Engineer: The site on YciE, a ferritin-like metal-binding protein from Phyllobacterium, is a helical surface where small alanines and glycines lie among polar and charged side chains. A binder has to cover the nonpolar patches while accommodating their polar neighbors.

The target sequence is: MKTLAELFEHTLKDVYYAENAIAKALPKVSSAVKNPALKQSLDDHLAETKSQIKTLEKVFKTIGVKAQGEKCDAADGLLKETDGVLAEAQGVALEAGALAACQAVEHYEIARYGSLREWAKVLGNEQAHVLLSEILDQEKAANNKLTNLAVTSINK

The starting minibinder, 67 residues long, is: SSLENEIKLMKQAIEIVKRMATSDEDYRVIRELEQIVKEVEEGGEDDEKFFRFYDLVAKFLKRKRKQ

In silico complex, binder last:
Amino acid sequence: MKTLAELFEHTLKDVYYAENAIAKALPKVSSAVKNPALKQSLDDHLAETKSQIKTLEKVFKTIGVKAQGEKCDAADGLLKETDGVLAEAQGVALEAGALAACQAVEHYEIARYGSLREWAKVLGNEQAHVLLSEILDQEKAANNKLTNLAVTSINK
Amino acid sequence: SSLENEIKLMKQAIEIVKRMATSDEDYRVIRELEQIVKEVEEGGEDDEKFFRFYDLVAKFLKRKRKQ
């Protein structure tokens, strides 16, 4: 078995990859969504994602590791969904598909940041624990906002 | 609450999927989605279950885009 520190590093690389993939995908998703409130929420999330990438780079510094992503199936799935949706779908199916893809990645990230935050505490890395807690809080708030907008917008 | 709105969104997604379902595979996906909602209603927040749910919905809608 590998150590908890190695698991932390591996998972950190997974989320770094995912955040970079999300930053590439969000402008495409935003351009495909017609609802102005959803579009604005996606644009706000892009700004937060860019900030979170910089915060992750600080977390990498706390463990003396070069900030580097490793391929993540969830993030790759989002990229493929975005390209397919932009090329082929319209209307309700387009918005529902794009939203579902975003929600999948968001919950994937929330679960992984929760683990990373807990492992940073177990490893005694207080600086990483603080930084990851900040990211996790931001992700949960963004997801709550998106969920609320989706519920109210789709019901109309 | 946040959990209540999440469950509401999940149920809305199921309704969209149901309108598009035509095959035995489609109905199996719906059963799995409904099971996840039931588990979340009983057990509360579970981001791995939320991930699984939305991943299934996204893949379903991707398959249906070509029809």
């Amino acid at each position: 078995m590998k150590t908890l520190a190695e698991l932390f590093e591996h998972t950190l690389k997974d989320v770094y990859y995912a955040e970079n993939a999300i930053a590439k995908a969000l402008p495409k998703v935003s351009s495909a969504v017609k609802n102005p409130a959803l579009k604005q929420s996606l644009d706000d999330h892009l700004a937060e994602t860019k900030s979170q990438i910089k915060t992750l780079e600080k977390v990498f510094k706390t463990i003396g590791v070069k900030a580097q992503g490793e391929k993540c199936d969830a993030a790759d799935g989002l990229l493929k969904e975005t390209d397919g949706v932009l090329a082929e779908a319209q209307g309700v199916a387009l918005e529902a598909g794009a939203l579902a893809a975003c929600q999948a990645v968001e919950h994937y990230e929330i679960a992984r940041y929760g683990s990373l935050r807990e492992w940073a505490k177990v490893l005694g890395n207080e600086q990483a624990h603080v930084l990851l807690s900040e990211i996790l809080d931001q992700e949960k708030a963004a997801n709550n906002k998106l969920t609320n907008l989706a519920v109210t917008s789709i019901n109309k | 609450s946040s959990l209540e709105n999440e469950i509401k969104l999940m149920k809305q997604a199921i309704e969209i999927v149901k309108r598009m379902a035509t095959s035995d595979e489609d109905y199996r996906v719906i059963r799995e989605l409904e099971q996840i909602v039931k588990e979340v209603e009983e057990g509360g927040e579970d981001d791995e279950k939320f991930f699984r749910f939305y991943d299934l919905v996204a893949k379903f809608l991707k398959r249906k885009r070509k029809q």

How do they meet?

Analyst: The binder's first helix runs along target residues including Thr147 and Val151, and its third helix crosses target Ala100, Ala104 and His107. All structures here are computed, and each outcome is a judgment of the modelled interface rather than a measurement. Every candidate is made from the best binder so far, the incumbent, and compared with it.

Engineer: What does Leu61Tyr/Arg65Tyr do, near the end of the third helix?

Analyst: It is expected to hurt. Binder Leu61 rests against target Ala96 and Gly97, while binder Arg65 forms a salt bridge with target Glu81. The double tyrosine candidate has no reliable placement. The rings may fit this surface poorly, but neither can be blamed individually.

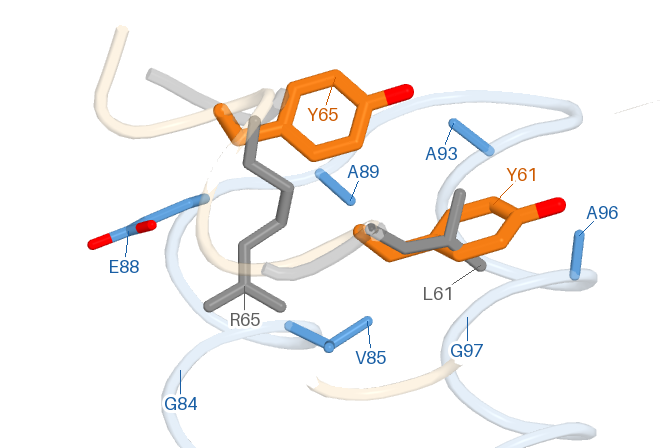
Leu61Tyr/Arg65Tyr is shown with old side chains gray, new ones orange, and target residues, including Val85, Ala96 and Gly97, blue. Only one of the repeated predictions is pictured each time, with dashes for its possible hydrogen bonds; the text goes by what most predictions agree on, which may be fewer bonds.

Engineer: And Tyr54Gln, in the middle of that helix?

Analyst: That is a far poorer predicted binder. The tyrosine lies across target Ala100, Gln103, Ala104 and His107, and with glutamine the binding geometry is uncertain. A flexible amide probably cannot replace the broad face of a ring.

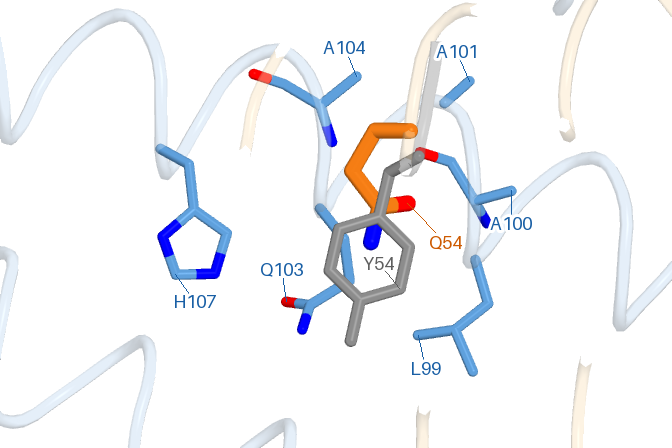
Tyr54Gln is overlaid on the earlier pose, beside target Ala100, Gln103, Ala104 and His107.

Engineer: How does Leu9Tyr fare on the first helix?

Analyst: It is predicted to destabilize the complex severely. The leucine nestles among target Thr147, Ala150 and Val151, and no dependable arrangement emerges for tyrosine. I infer that a long, rigid ring is too much for that space.

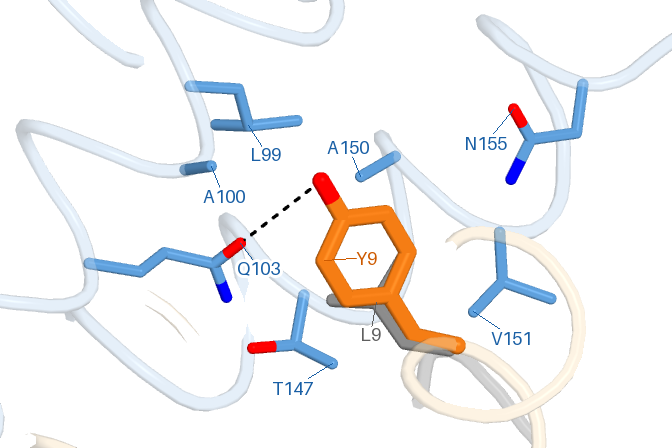
Leu9Tyr appears with target Thr147, Ala150 and Val151.

Engineer: What about Glu48Asp, early in the third helix?

Analyst: Predicted binding is about the same, so the starting design stays. The shorter aspartate keeps the salt bridge to target Arg112 but gives up packing against target Ala111, and binder Ala58 loses touch with target Ala101. Those contacts appear to matter little.

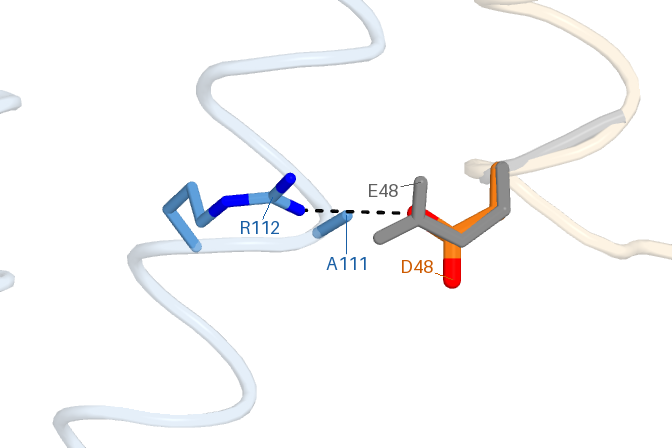
Glu48Asp is drawn beside target Ala111 and Arg112.

Engineer: And next door, Asp47His?

Analyst: This change is expected to help, and it enters the incumbent. Like aspartate, histidine hydrogen-bonds to target His107 and lies against target Ile110 and Ala111. Elsewhere, binder Arg65 gains contact with target Glu88. The unchanged local contacts do not explain the gain, though a largely neutral ring may suit those nonpolar neighbors better than a carboxylate.

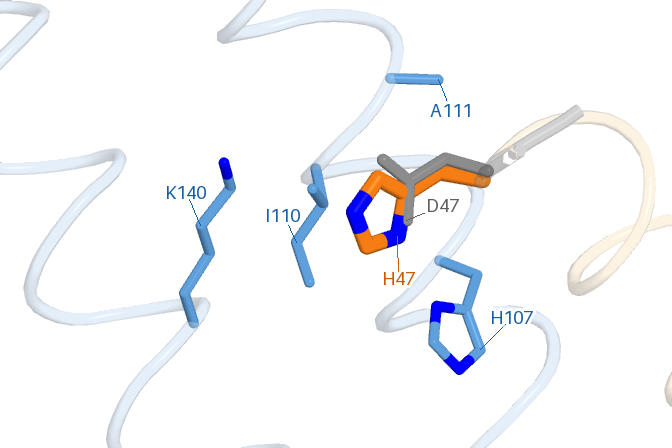
Asp47His is shown with target His107, Ile110 and Ala111.

Engineer: With that histidine in place, what does Lys62Asn do?

Analyst: It is computed to be roughly neutral and is not kept. The lysine, late in the third helix, leans on target Glu81, whereas asparagine only grazes target Glu81, Gly84 and Val85. Binder Gln12 also loses its hydrogen bond to target Asn155. Neither interaction seems essential here.

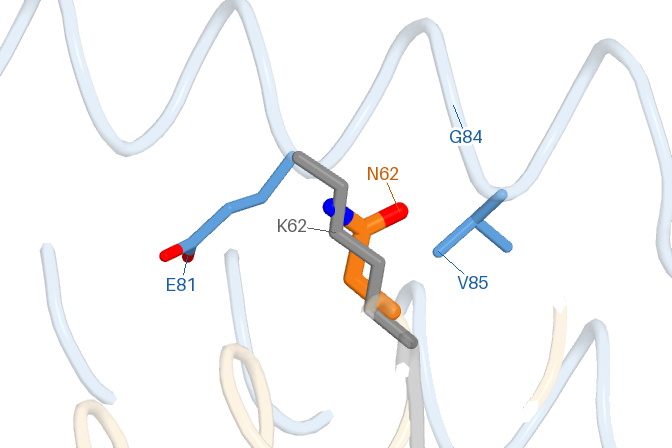
Lys62Asn appears alongside target Glu81, Gly84 and Val85.

Engineer: Gln12Ala/Asp55Pro alters both contacting helices. What follows?

Analyst: The candidate is expected to be a much weaker binder. Binder Gln12 hydrogen-bonds to target Asn155 and the backbone of target Val151, while binder Asp55 only brushes target Leu78 and Ala104. The changed binder cannot be placed with confidence. Alanine's side chain cannot form those bonds, and proline may distort the third helix, but their effects are not separated.

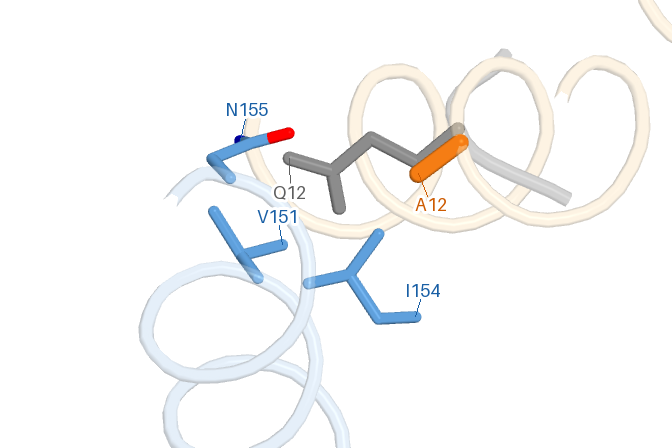
Gln12Ala is drawn with target Val151, Ile154 and Asn155.

Engineer: What comes of Val57Met, in the third helix?

Analyst: It is computed to be unfavorable. Both side chains touch target Ala100, so the contacts leave the loss unexplained. Perhaps the longer methionine gives up more flexibility without reaching a new partner.

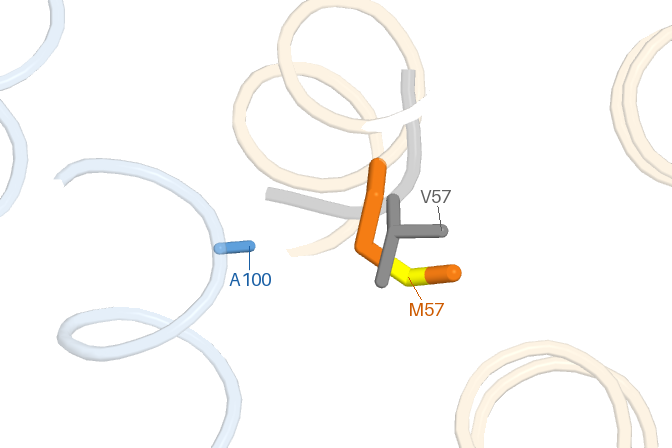
Val57Met is shown next to target Ala100.

Engineer: And His47Val/Arg65Asn, at opposite ends of that helix?

Analyst: Together they are expected to hurt badly. In the incumbent, binder His47 hydrogen-bonds to target His107, and binder Arg65 now makes its salt bridge with target Glu88. The candidate has no trustworthy bound structure. Valine cannot supply that hydrogen bond, nor asparagine the charge, but I cannot apportion the loss.

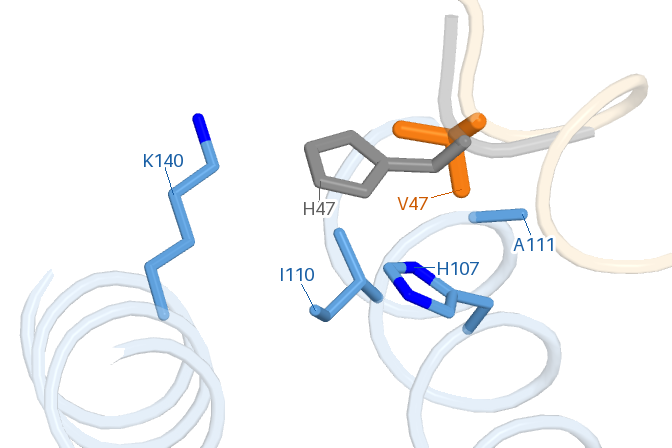
His47Val appears with target His107, Ile110 and Ala111.

Engineer: Back on the first helix, how does Glu6Tyr do?

Analyst: It is computed to be strongly unfavorable. The glutamate hydrogen-bonds to target Gln103 and His107, and tyrosine leaves the docking unresolved. A bulky phenol presumably cannot reproduce the way a carboxylate engages both partners.

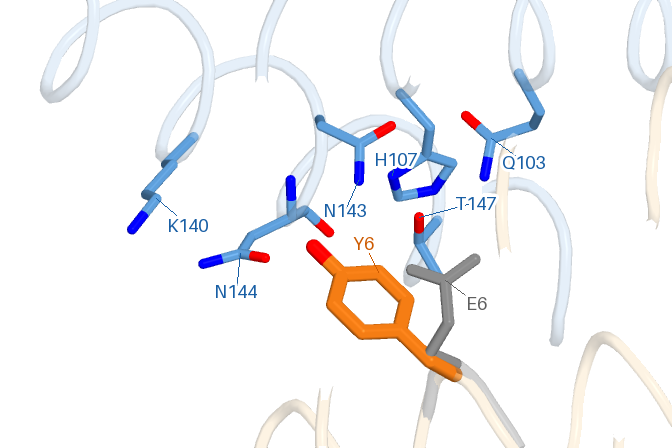
Glu6Tyr is superimposed on the earlier pose, near target Gln103, His107 and Thr147.

Engineer: What happens with Leu9Phe/Phe51Arg?

Analyst: The pair makes a much poorer predicted binder. Binder Leu9 fits among target Gln103, Thr147, Ala150 and Val151, and binder Phe51, on the third helix, covers target Leu78, Ala104, His107 and Tyr108. The new contacts are too uncertain to describe. Crowding at position 9 would agree with the tyrosine result, and a charge at 51 may be costly to bury. Either or both could be responsible.

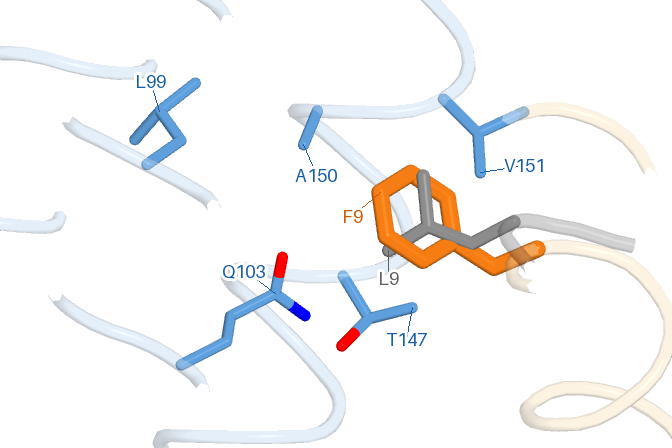
Leu9Phe is drawn among target Gln103, Thr147, Ala150 and Val151.

Engineer: And Ser2Ala, at the start of the first helix?

Analyst: No real difference in binding is predicted, and serine stays. Although it hydrogen-bonds to target Asn144 in the starting design, it hardly reaches that residue in the incumbent. Alanine is similarly peripheral, so there is apparently little to lose.

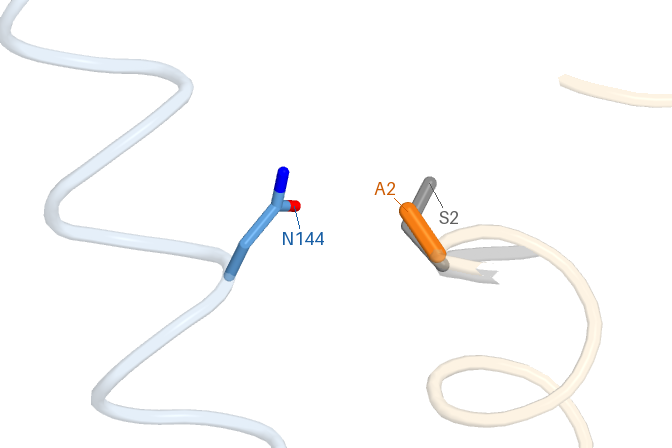
Ser2Ala is shown beside target Asn144.

Engineer: What does Leu61Glu do?

Analyst: It is predicted to destabilize the complex. Leucine contacts target Ala96 and Gly97, while glutamate retains only the glycine. Binder Ile16 picks up target Ala96, evidently without making up the difference. This patch offers no countercharge, which probably favors a nonpolar side chain.

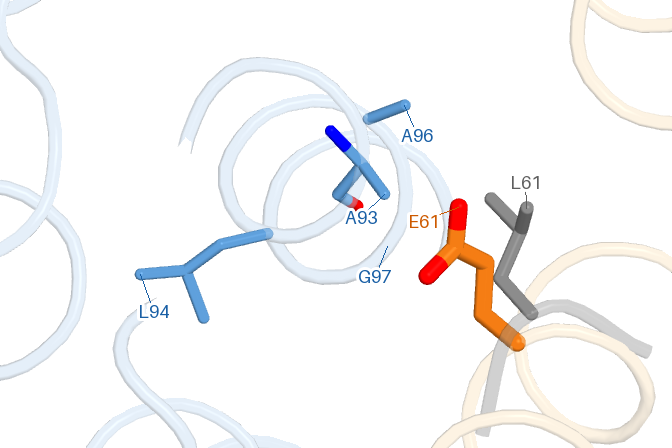
Leu61Glu appears with target Ala93, Ala96 and Gly97.

Engineer: How about Glu6Leu?

Analyst: A far weaker binder is expected. Leucine cannot make the glutamate's hydrogen bonds to target Gln103 and His107, and no convincing complex emerges. Taken with the tyrosine result, this suggests that the position depends on well-placed polar atoms.

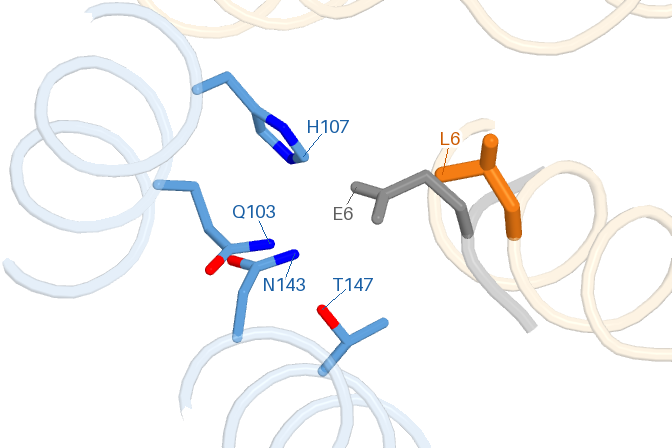
Glu6Leu is laid onto the earlier pose, with target Gln103 and His107.

Engineer: And Tyr54Ser?

Analyst: It is expected to hurt greatly. The candidate's position on the target is uncertain, but serine is too short to span target Ala100 to His107 as tyrosine does. Serine and glutamine can both hydrogen-bond, so their shared outcome points to the ring as the likely requirement.

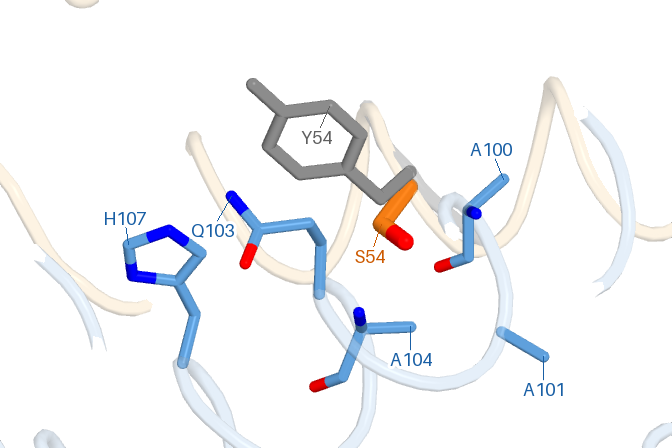
Tyr54Ser is overlaid on the earlier pose, near target Ala100, Ala104 and His107.

Engineer: What is the verdict on His47Arg/Val57Gly?

Analyst: That combination is computed to be highly unfavorable. It replaces the histidine bonded to target His107 and the valine resting on target Ala100, and yields no reliable geometry. Arginine may be too long, while glycine removes packing surface and tends to loosen helices. Neither change is tested alone.

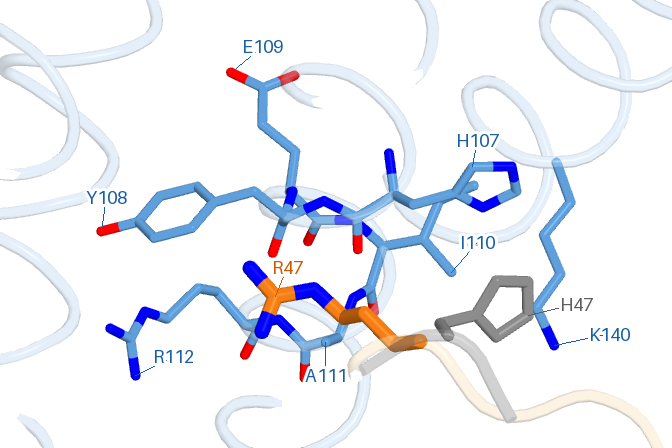
His47Arg is set on the earlier pose, beside target His107, Ile110 and Ala111.

Engineer: What about Phe50Met, in the third helix?

Analyst: The predicted effect is negligible, so phenylalanine remains. Both side chains lie against target His107, which suggests that a flexible nonpolar group can serve here about as well as a ring.

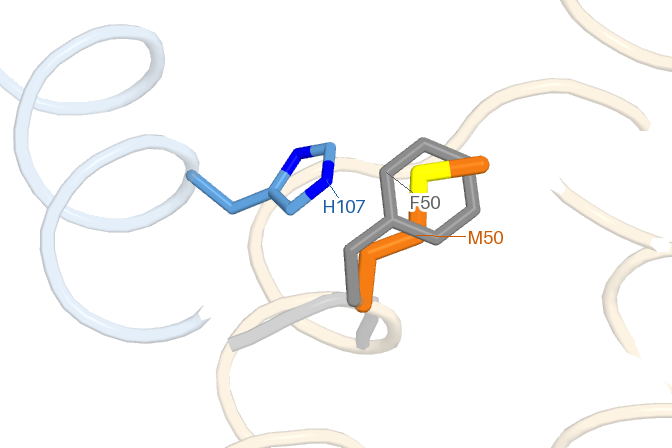
Phe50Met is drawn next to target His107.

Engineer: And Asp55Phe/Ala58Val, midway along that helix?

Analyst: This pair is predicted to stabilize the complex substantially, and both changes join the incumbent. Where aspartate only skims the surface, phenylalanine lies against target Gly77, Leu78 and Glu81. Valine keeps alanine's contacts with target Ala100 and Ala101 and also reaches target Glu81.

Elsewhere, binder Glu6, Ile16 and Met20 gain packing against target His107, Ala96 and Ala93, respectively, while binder Phe51 loses contact with target His107. The larger nonpolar groups plausibly fill spare room, and removing an acid near target Glu81 may ease repulsion. The credit belongs to the pair.

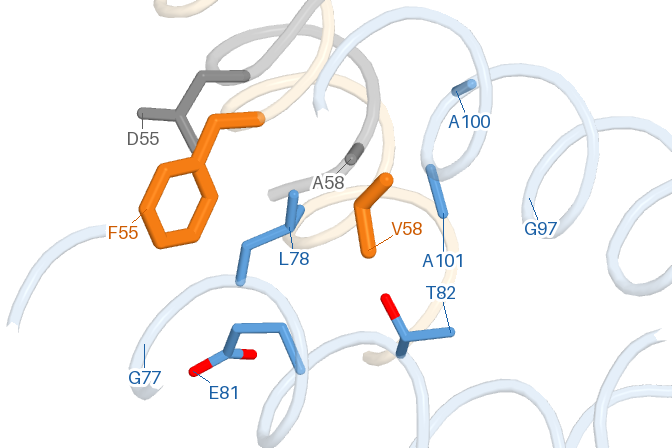
Asp55Phe/Ala58Val is shown with target Gly77, Leu78, Glu81, Ala100 and Ala101.

Engineer: On that background, what does Arg65Ala do?

Analyst: It gives a better predicted binder and is kept. Alanine still touches target Glu88 and Ala89, although arginine's salt bridge to that glutamate is gone. The contacts alone do not explain the improvement. An exposed ion pair may repay little of the cost of ordering a long side chain, and alanine favors a helix.

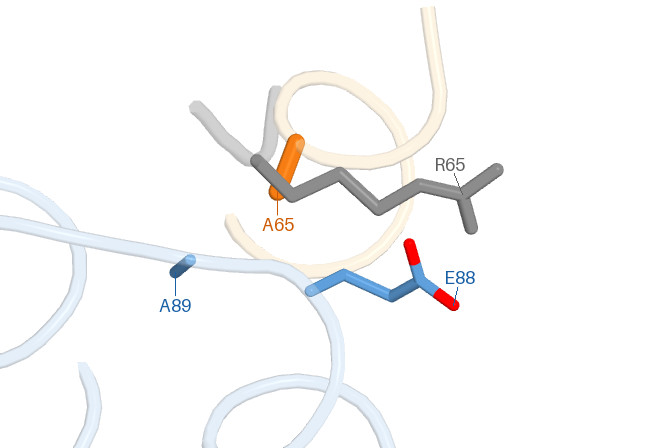
Arg65Ala appears beside target Glu88 and Ala89.

Engineer: Which design comes out best overall?

Analyst: The one carrying Asp47His/Asp55Phe/Ala58Val/Arg65Ala. It is expected to be a much stronger binder than the start, and its interface is modelled with confidence.

Its sequence is: SSLENEIKLMKQAIEIVKRMATSDEDYRVIRELEQIVKEVEEGGEDHEKFFRFYFLVVKFLKRKAKQ

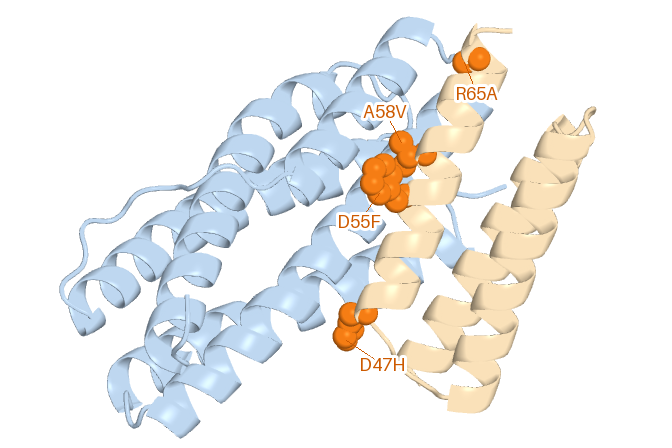
The whole final complex shows the target in pale blue and the binder in pale orange, with side chains that differ from the start as orange spheres.

Engineer: So what does this target want from a binder?

Analyst: The predictions favor nonpolar coverage of its alanine-rich surface, together with specific hydrogen bonds. On the binder's first helix, that means glutamate at 6 for target Gln103 and His107, and leucine at 9 against target Thr147, Ala150 and Val151. On the third helix, they favor histidine at 47 beside target His107, tyrosine at 54 across target Ala100 and Ala104, valine at 57 and leucine at 61. Phenylalanine at 55 together with valine at 58 extends the coverage toward target Leu78 and Glu81, and in that setting alanine is preferred to arginine at 65. Binder Gln12 and Phe51 also sit in the interface, though their individual importance is untested, while positions 2, 48, 50 and 62 tolerate the replacements tried.

The predictions argue against tyrosine or leucine at binder position 6, a bulky ring at 9, smaller polar residues at 54, methionine at 57 and an acid at 61. Proline or glycine within the third helix also looks risky, although that evidence comes only from paired changes.